Editing a nanobody against a Hymenobacter lipoprotein

The target was a lipoprotein from Hymenobacter, possibly a single domain of it: MEPEPAPADTQAAFEADFSLQHQQQAFLPGMTQPELTVRLEELKYTFCPEGLMCFVGPSAWPELNVTDAQGRTQRVVFTPFNAQRVPSTAWLDTTSVRANNRRYVFTYQRWQIVKPLGRGVYPGKSDFTLWFRINRIGK

The starting binder was this nanobody, numbered sequentially along its chain: QVQLQESGGGLVQPGGSLRLSCAASGDISNARTLGWYRQSPGKQRELVATILYPGFPAHVYSVKGRFTISRENAKNAWYLQMNSLKPEDTGVYYCHAKDWDERDSWGQGTQVTVSS

In silico complex, binder last:
């Protein structure tokens, strides 16, 4: 059995950037009666550790679990064509989500590894932080 | 967790070639990494080559152009083709697999000896 220290729950505003670590939840717009609850459920990735010769850049593929105000859940999968590290002003993928009898646009903006990794070290899921934005589409 | 078995090691002259094989007891197509490590006498085990999810090969610089890692998902196997072998390539070679649940699987190792 592997210990899995879950990151603390967080709050996020609609139409604002927020981040998630693997297994972390965000409540939108807040923890009291959230409109959406979003968790980074699955994370797969590729990464070229220092010291290896690679033909591809690093990439991260998140899957979110999204819970609406009535407790109904759905999976939101991003399939970015260019899942490599990009400047903070760009996005990797976007998708439309229907929940709460309305539409949202989910944007997967970027990923980062915040701590230095040594030579030959391959990151684990807990080394990644992924950035998102959720825009509500008109009433 | 899969069980792994290496084959293909042996004695070869400098400049020669060997092909190592790793057979797995189960599906490897979704592995986080598949790899080959080696341990030279008096040294610690070191990575030689790996296949990064979802299937991208990578090699350490010291074997660039000489070694090639590859896999056959249908056979649950991956390989290390070693060409232009040098005495410093001598050691025990281990295959390795890591899944998305942080489980490691190792083979028992196969001896490669490069000597005249």
């Amino acid at each position: 059995m592997e210990p899995e220290p879950a990151p603390a729950d967080t709050q996020a505003a609609f139409e604002a950037d927020f981040s998630l670590q693997h297994q972390q939840q965000a409540f939108l717009p807040g923890m009291t009666q959230p409109e959406l609850t979003v968790r980074l459920e699955e994370l797969k990735y590729t990464f070229c550790p220092e010291g290896l010769m690679c033909f591809v850049g690093p990439s991260a593929w998140p899957e979110l679990n999204v819970t609406d105000a009535q407790g109904r859940t759905q999976r939101v999968v991003f399939t970015p064509f260019n899942a490599q590290r990009v400047p903070s002003t760009a996005w990797l993928d976007t998708t439309s989500v229907r929940a709460n009898n309305r539409r949202y646009v989910f944007t997967y903006q970027r990923w980062q590894i915040v701590k230095p990794l040594g030579r030959g070290v391959y990151p684990g899921k807990s080394d990644f932080t992924l950035w998102f934005r959720i825009n509500r589409i008109g009433k | 967790q899969v069980q792994l078995q290496e084959s293909g090691g042996g004695l070869v002259q400098p400049g020669g070639s060997l092909r190592l094989s790793c057979a797995a007891s189960g599906d490897i197509s979704n592995a986080r990494t598949l790899g080959w490590y080696r341990q030279s006498p008096g040294k610690q085990r070191e990575l030689v080559a790996t296949i990064l999810y979802p299937g991208f090969p990578a090699h350490v610089y010291s074997v660039k152009g000489r070694f090639t890692i590859s896999r056959e998902n249908a056979k649950n196997a991956w390989y290390l083709q070693m060409n232009s072998l040098k005495p410093e390539d001598t050691g025990v070679y281990y295959c390795h697999a890591k899944d998305w649940d942080e489980r490691d699987s190792w083979g028992q190792g196969t001896q490669v000896t490069v000597s005249s």

All structures and binding changes described here were predicted by computer, and none was measured in the lab.

The first mutant, L52T + Y53T, altered two neighbors in the binder's CDR2. L52 had packed against target Y122, while Y53 had lain against target K44 and W61 and made a backbone hydrogen bond to target T46. The mutant was predicted to bind far more loosely than the starting design, which remained the reference, the best design so far. No reliable pose emerged. Threonine is short and branched, and probably could not cover the same surface at one or both positions.

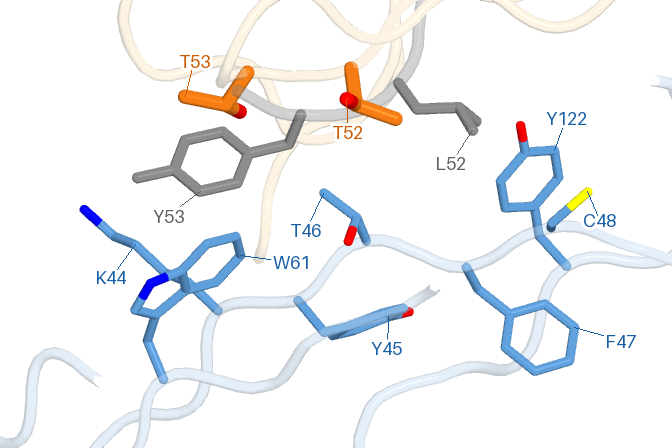
L52T + Y53T near target K44, T46, W61 and Y122, with old side chains in gray, new ones in orange and target residues in blue. Throughout, dashed lines are the polar contacts of just the one model drawn; the text goes by what most predictions agree on, which may be fewer bonds.

T33I + W100L paired a CDR1 edit with one in CDR3. Binder T33 had touched target Y122, and binder W100 had rested on target K44, Y45 and K125. With these edits, computed binding went down sharply, and the model could not place the binder with confidence. Leucine lacks the broad face that tryptophan can lay against lysine chains, although the isoleucine may also have contributed.

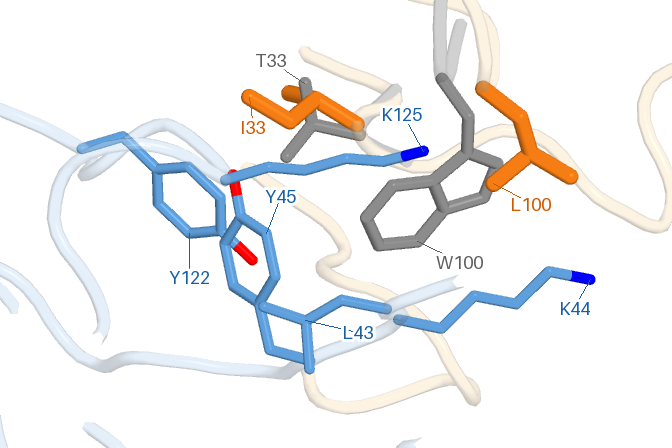
T33I + W100L overlaid on the reference pose, near target K44, Y45, Y122 and K125.

L52F enlarged the CDR2 leucine that had touched target Y122. This mutant was modelled as neither stronger nor weaker than the reference and was not kept. The phenylalanine reached target P49 and L52 as well as Y122, and binder W100 gained a backbone hydrogen bond to target K125. The ring evidently fitted, but the contacts do not explain why it brought no gain.

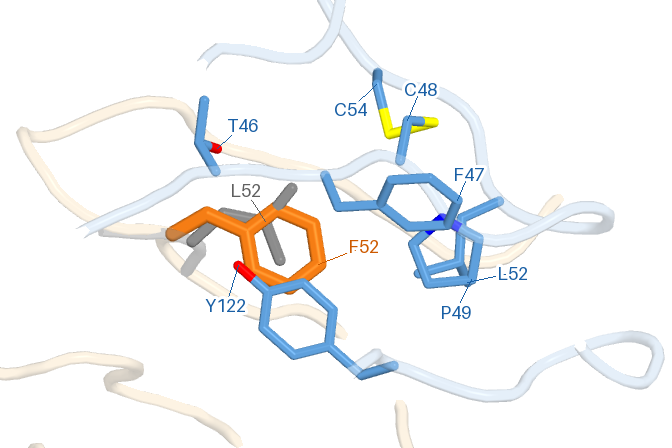
L52F among target P49, L52 and Y122.

Y53N replaced the CDR2 tyrosine that had packed on target K44 and W61. The expectation from the model was that it greatly weakened binding, and no convincing complex formed. Asparagine could in principle still make the backbone hydrogen bond to target T46, so the likelier cause was the loss of the large side chain.

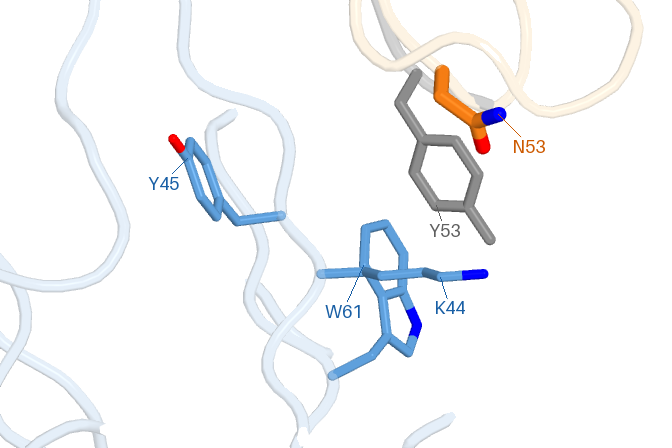
Y53N overlaid on the reference pose, near target K44, Y45 and W61.

L52F + Y53S changed the binder's leucine beside target Y122 and its tyrosine beside target K44 and W61. The prediction was a much looser binder than the reference, with no dependable pose. Since L52F alone had been neutral, suspicion fell on the serine, which offered very little packing surface.

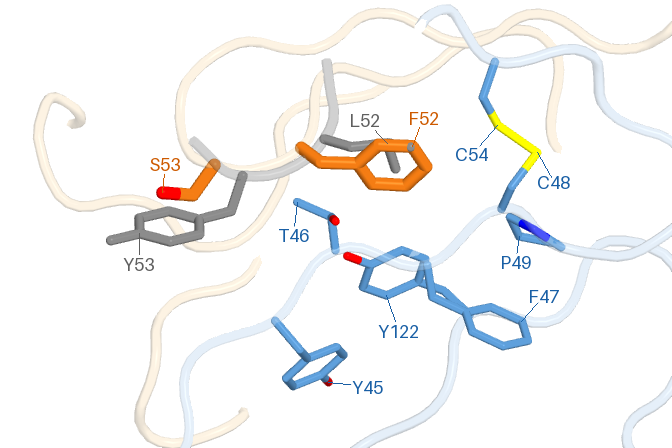
L52F + Y53S near target Y45, T46, P49 and Y122.

R32I + P57E involved CDR1 and CDR2. Binder R32 had packed on target Y122 and hydrogen bonded to target Y45 and the backbone of P123, whereas binder P57 had no steady contact. When the pair was applied, predicted binding fell and the pose became uncertain. An isoleucine side chain cannot form hydrogen bonds, and removing a proline may loosen a loop, so either edit could have been responsible.

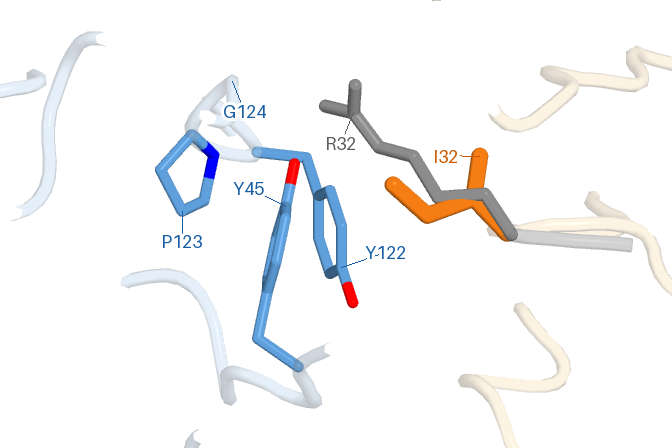
R32I near target Y45, Y122 and P123.

L52F + F56H edited the CDR2 residues that had packed on target Y122 and V56, respectively. This mutant was the stronger binder in the prediction and became the reference. F52 again reached target P49, L52 and Y122, and H56 touched target T46 in addition to V56, although binder R32 lost its hydrogen bond to target Y45. Because L52F alone had made no difference, the gain probably came from the histidine or from the two together. A smaller, more polar ring may suit a spot bordered by threonine.

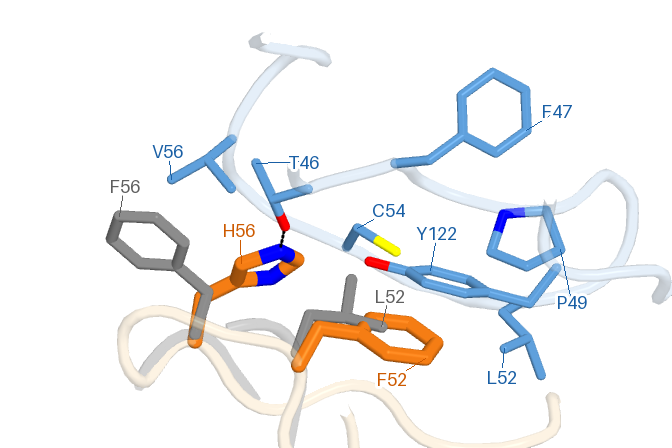
L52F + F56H near target T46, P49, L52, V56 and Y122.

A31S + R32Q lay in CDR1, where A31 had made no steady contact and R32 now only packed on target Y122. The model suggested that the pair strengthened binding, and both edits were carried into a new reference. S31 also had no steady contact, but Q32 kept the packing and restored the hydrogen bond to target Y45. The shorter, neutral amide may have been better placed for that bond, though an indirect effect of the serine could not be excluded.

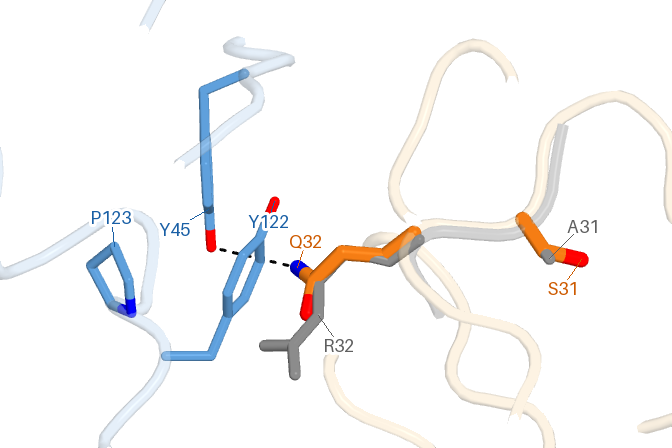
A31S + R32Q near target Y45, Y122 and P123.

Y53F + W100Y exchanged two of the binder's aromatic residues. Y53 had packed on target K44 and W61, and W100 on target K44, Y45 and K125, with backbone hydrogen bonds to T46 and K125, respectively. The mutant was likely far looser than the reference, according to the model, and had no trustworthy pose. Keeping both positions aromatic was not enough. The missing hydroxyl at 53, the smaller ring at 100, or both may have mattered.

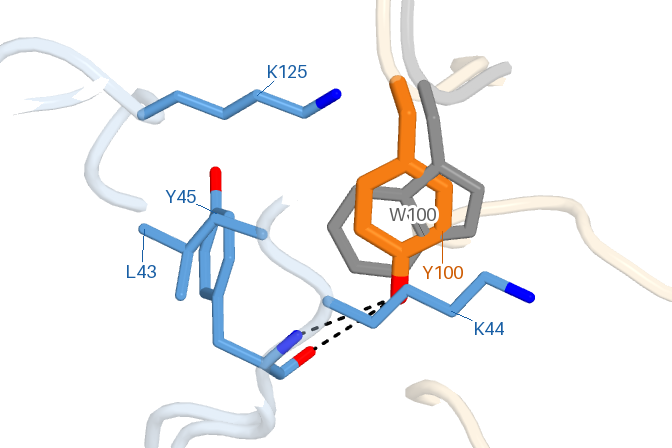
W100Y near target L43, K44, Y45 and K125.

T50G + F52R altered CDR2, where T50 had only grazed target L52 and F52 had packed on target P49, L52 and Y122. These edits sent computed binding steeply down and left the placement unresolved. Arginine would bring a charge into a largely nonpolar patch, and glycine could make the base of the loop too flexible.

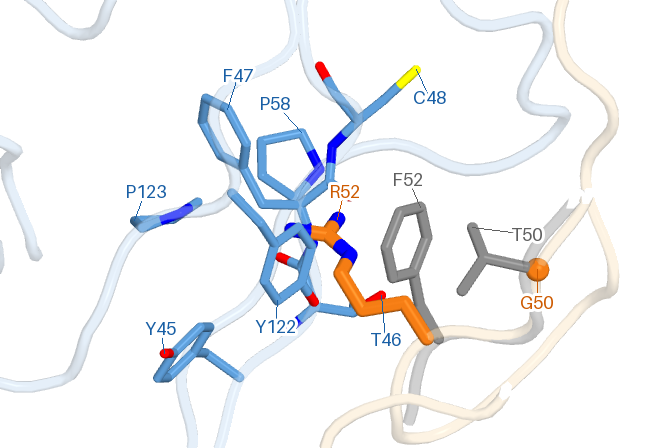
T50G + F52R overlaid on the reference pose, near target F47, C48 and Y122.

Y53E + W100E put acids in place of the binder's two rings flanking target K44, one also touching target W61 and the other Y45 and K125. The mutant was modelled as much the weaker binder, without a credible pose. Glutamate might seem a natural partner for lysine, but these lysines appeared to serve as packing surfaces, and opposite charge did not make up for the lost rings.

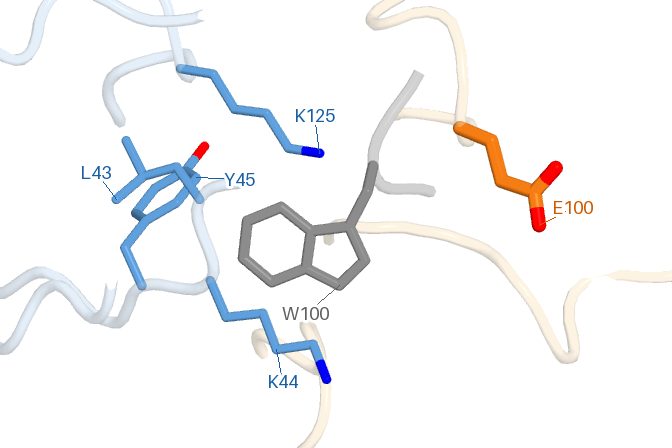
W100E near target K44, Y45 and K125.

F52Y added a single hydroxyl to the CDR2 ring that had packed on target P49, L52 and Y122. The edit was expected to weaken binding severely, and the model no longer settled on a pose. Leucine and phenylalanine had both been accommodated here, which suggested a snug, nonpolar site with no room or hydrogen bonding partner for the hydroxyl.

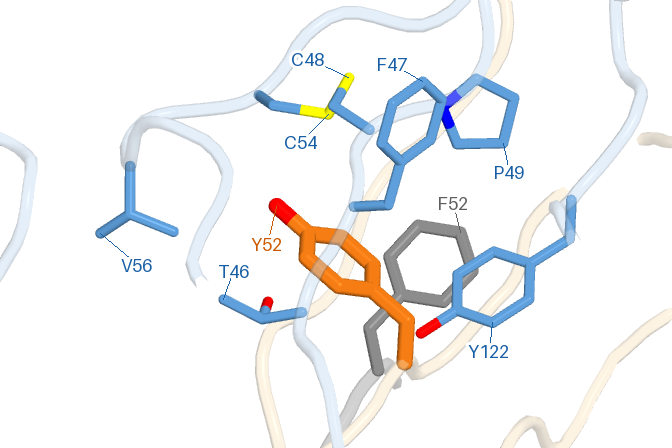
F52Y near target F47, P49, C54 and Y122.

P57V + A58V changed two further CDR2 residues. P57 had lightly brushed target M53 and C54, and A58 had packed on target L52. Predicted binding was far looser than that of the reference, and no firm pose was found. Valine at 58 may have crowded the target, or the loop may have needed its proline to hold its shape.

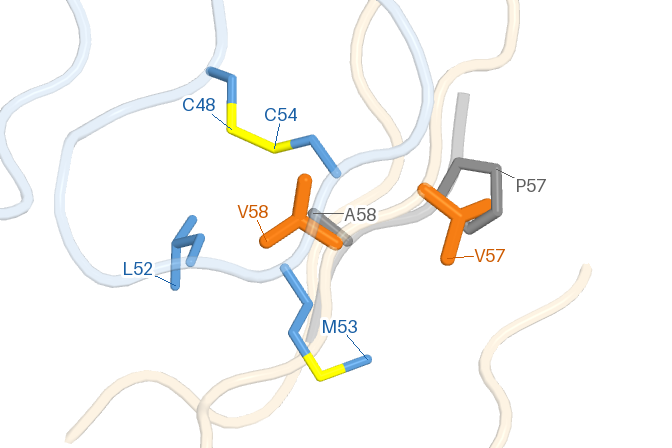
P57V + A58V overlaid on the reference pose, near target L52, M53 and C54.

H59Y replaced a CDR2 histidine whose contact had been a hydrogen bond from backbone to backbone with target M53. With this edit, predicted binding went up, and the mutant became the reference. Y59 kept the bond and added packing on target M53 and F55. Nearby, binder A58 shifted from target L52 to C54, and binder V60 lost contact with target L52. The larger ring probably helped by covering two hydrophobic side chains that histidine had left unused.

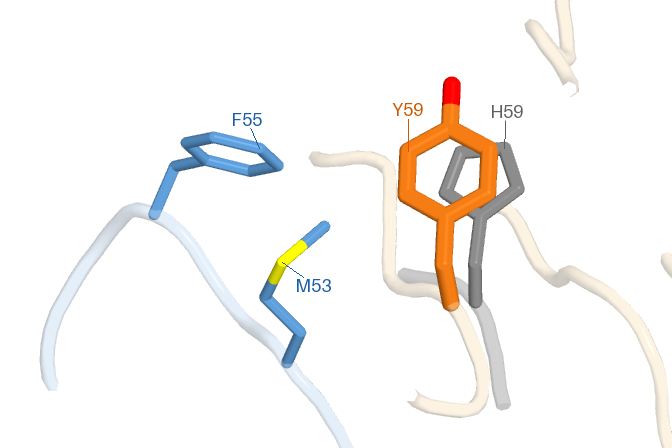
H59Y beside target M53 and F55.

Y53L + A58P edited the binder's tyrosine against target K44 and W61 and its alanine against target C54. The model rated this a far weaker binder and gave it no reliable placement. Leucine retains hydrophobicity but has no flat ring, and proline could have distorted the backbone next to binder Y59 and its bond with target M53. The two effects could not be separated.

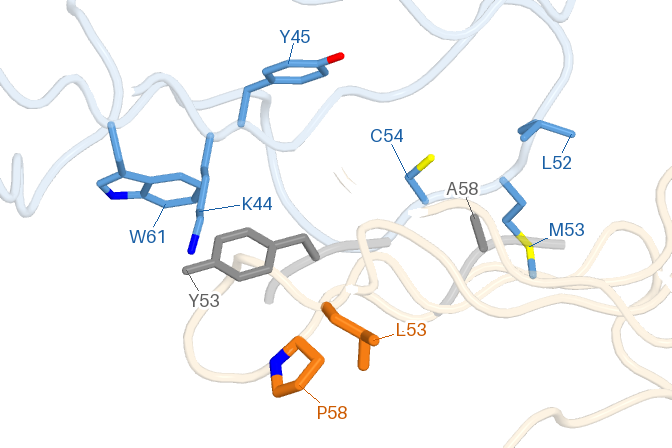
Y53L + A58P overlaid on the reference pose, near target K44, M53, C54 and W61.

F52L + Y59H returned two CDR2 positions to their starting residues. F52 had packed on target P49, L52 and Y122, and Y59 on target M53 and F55. The prediction was that the pair weakened binding greatly. The leucine touched only target Y122, and the histidine kept only its backbone bond. Binder H56 also lost target T46, while binder V60 regained target L52. The drop was larger than the earlier gain from H59Y, hinting that F52 mattered in this setting despite being neutral at first.

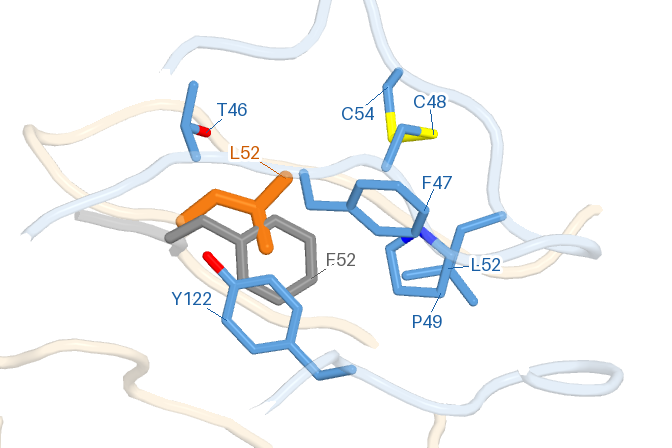
F52L near target P49, L52 and Y122.

W100Y changed only the CDR3 tryptophan that had lain on target K44, Y45 and K125. The mutant was computed to be much looser than the reference, with no well-defined pose. A single ring probably could not span the three target residues as the double ring had. This edit could also have sufficed to explain the result of Y53F + W100Y, leaving the effect of Y53F unknown.

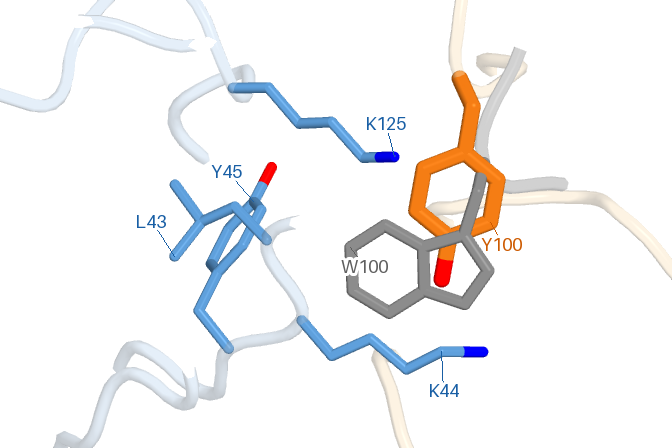
W100Y near target L43, K44, Y45 and K125.

T50V + Y59D altered the CDR2 threonine at the edge of target L52 and the tyrosine packed on target M53 and F55. Modelled binding dropped a long way, and the binder could not be positioned with any certainty. Aspartate would remove the ring and set a charge against hydrophobic side chains, a plausible cause, although T50V was never tried alone.

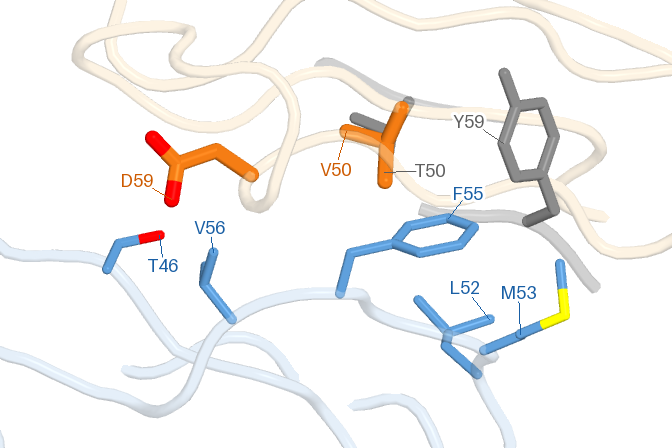
T50V + Y59D overlaid on the reference pose, near target L52, M53 and F55.

The best design overall carried A31S + R32Q + L52F + F56H + H59Y. It had a confidently modelled interface and was predicted to bind far better than the starting nanobody.

Its sequence was: QVQLQESGGGLVQPGGSLRLSCAASGDISNSQTLGWYRQSPGKQRELVATIFYPGHPAYVYSVKGRFTISRENAKNAWYLQMNSLKPEDTGVYYCHAKDWDERDSWGQGTQVTVSS

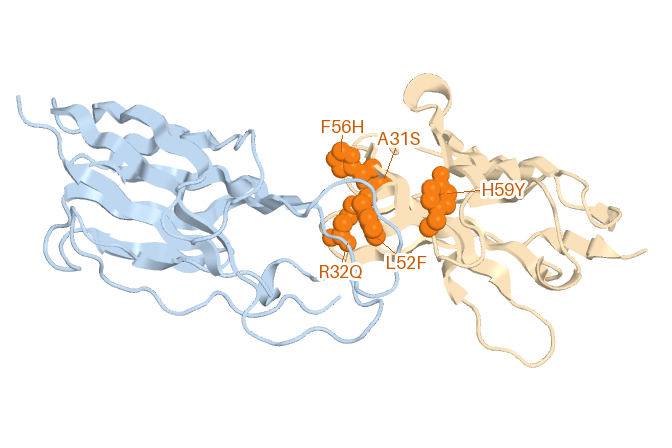
The final complex, with the target in pale blue, the binder in pale orange and side chains that differ from the start as orange spheres.

For this target, the predictions favored large rings at four binder positions: tyrosine at 53 against target K44 and W61, tryptophan at 100 across target K44, Y45 and K125, phenylalanine at 52 among target P49, L52 and Y122, and tyrosine at 59 over target M53 and F55. Polar residues suited the positions around them, with glutamine at 32 bonding to target Y45 and histidine at 56 touching target T46 and V56, though each arrived with another edit. Binder N30 kept its hydrogen bond to target K44, and framework L47, Y61 and K64 packed on the target's G51 to M53 stretch, but these positions were never varied.

The predictions most clearly disfavored a small side chain at 53, a smaller ring at 100 and a hydroxyl on the ring at 52. Paired edits also argued, less directly, against charges at any of the four ring positions and against replacing T50, P57 or A58.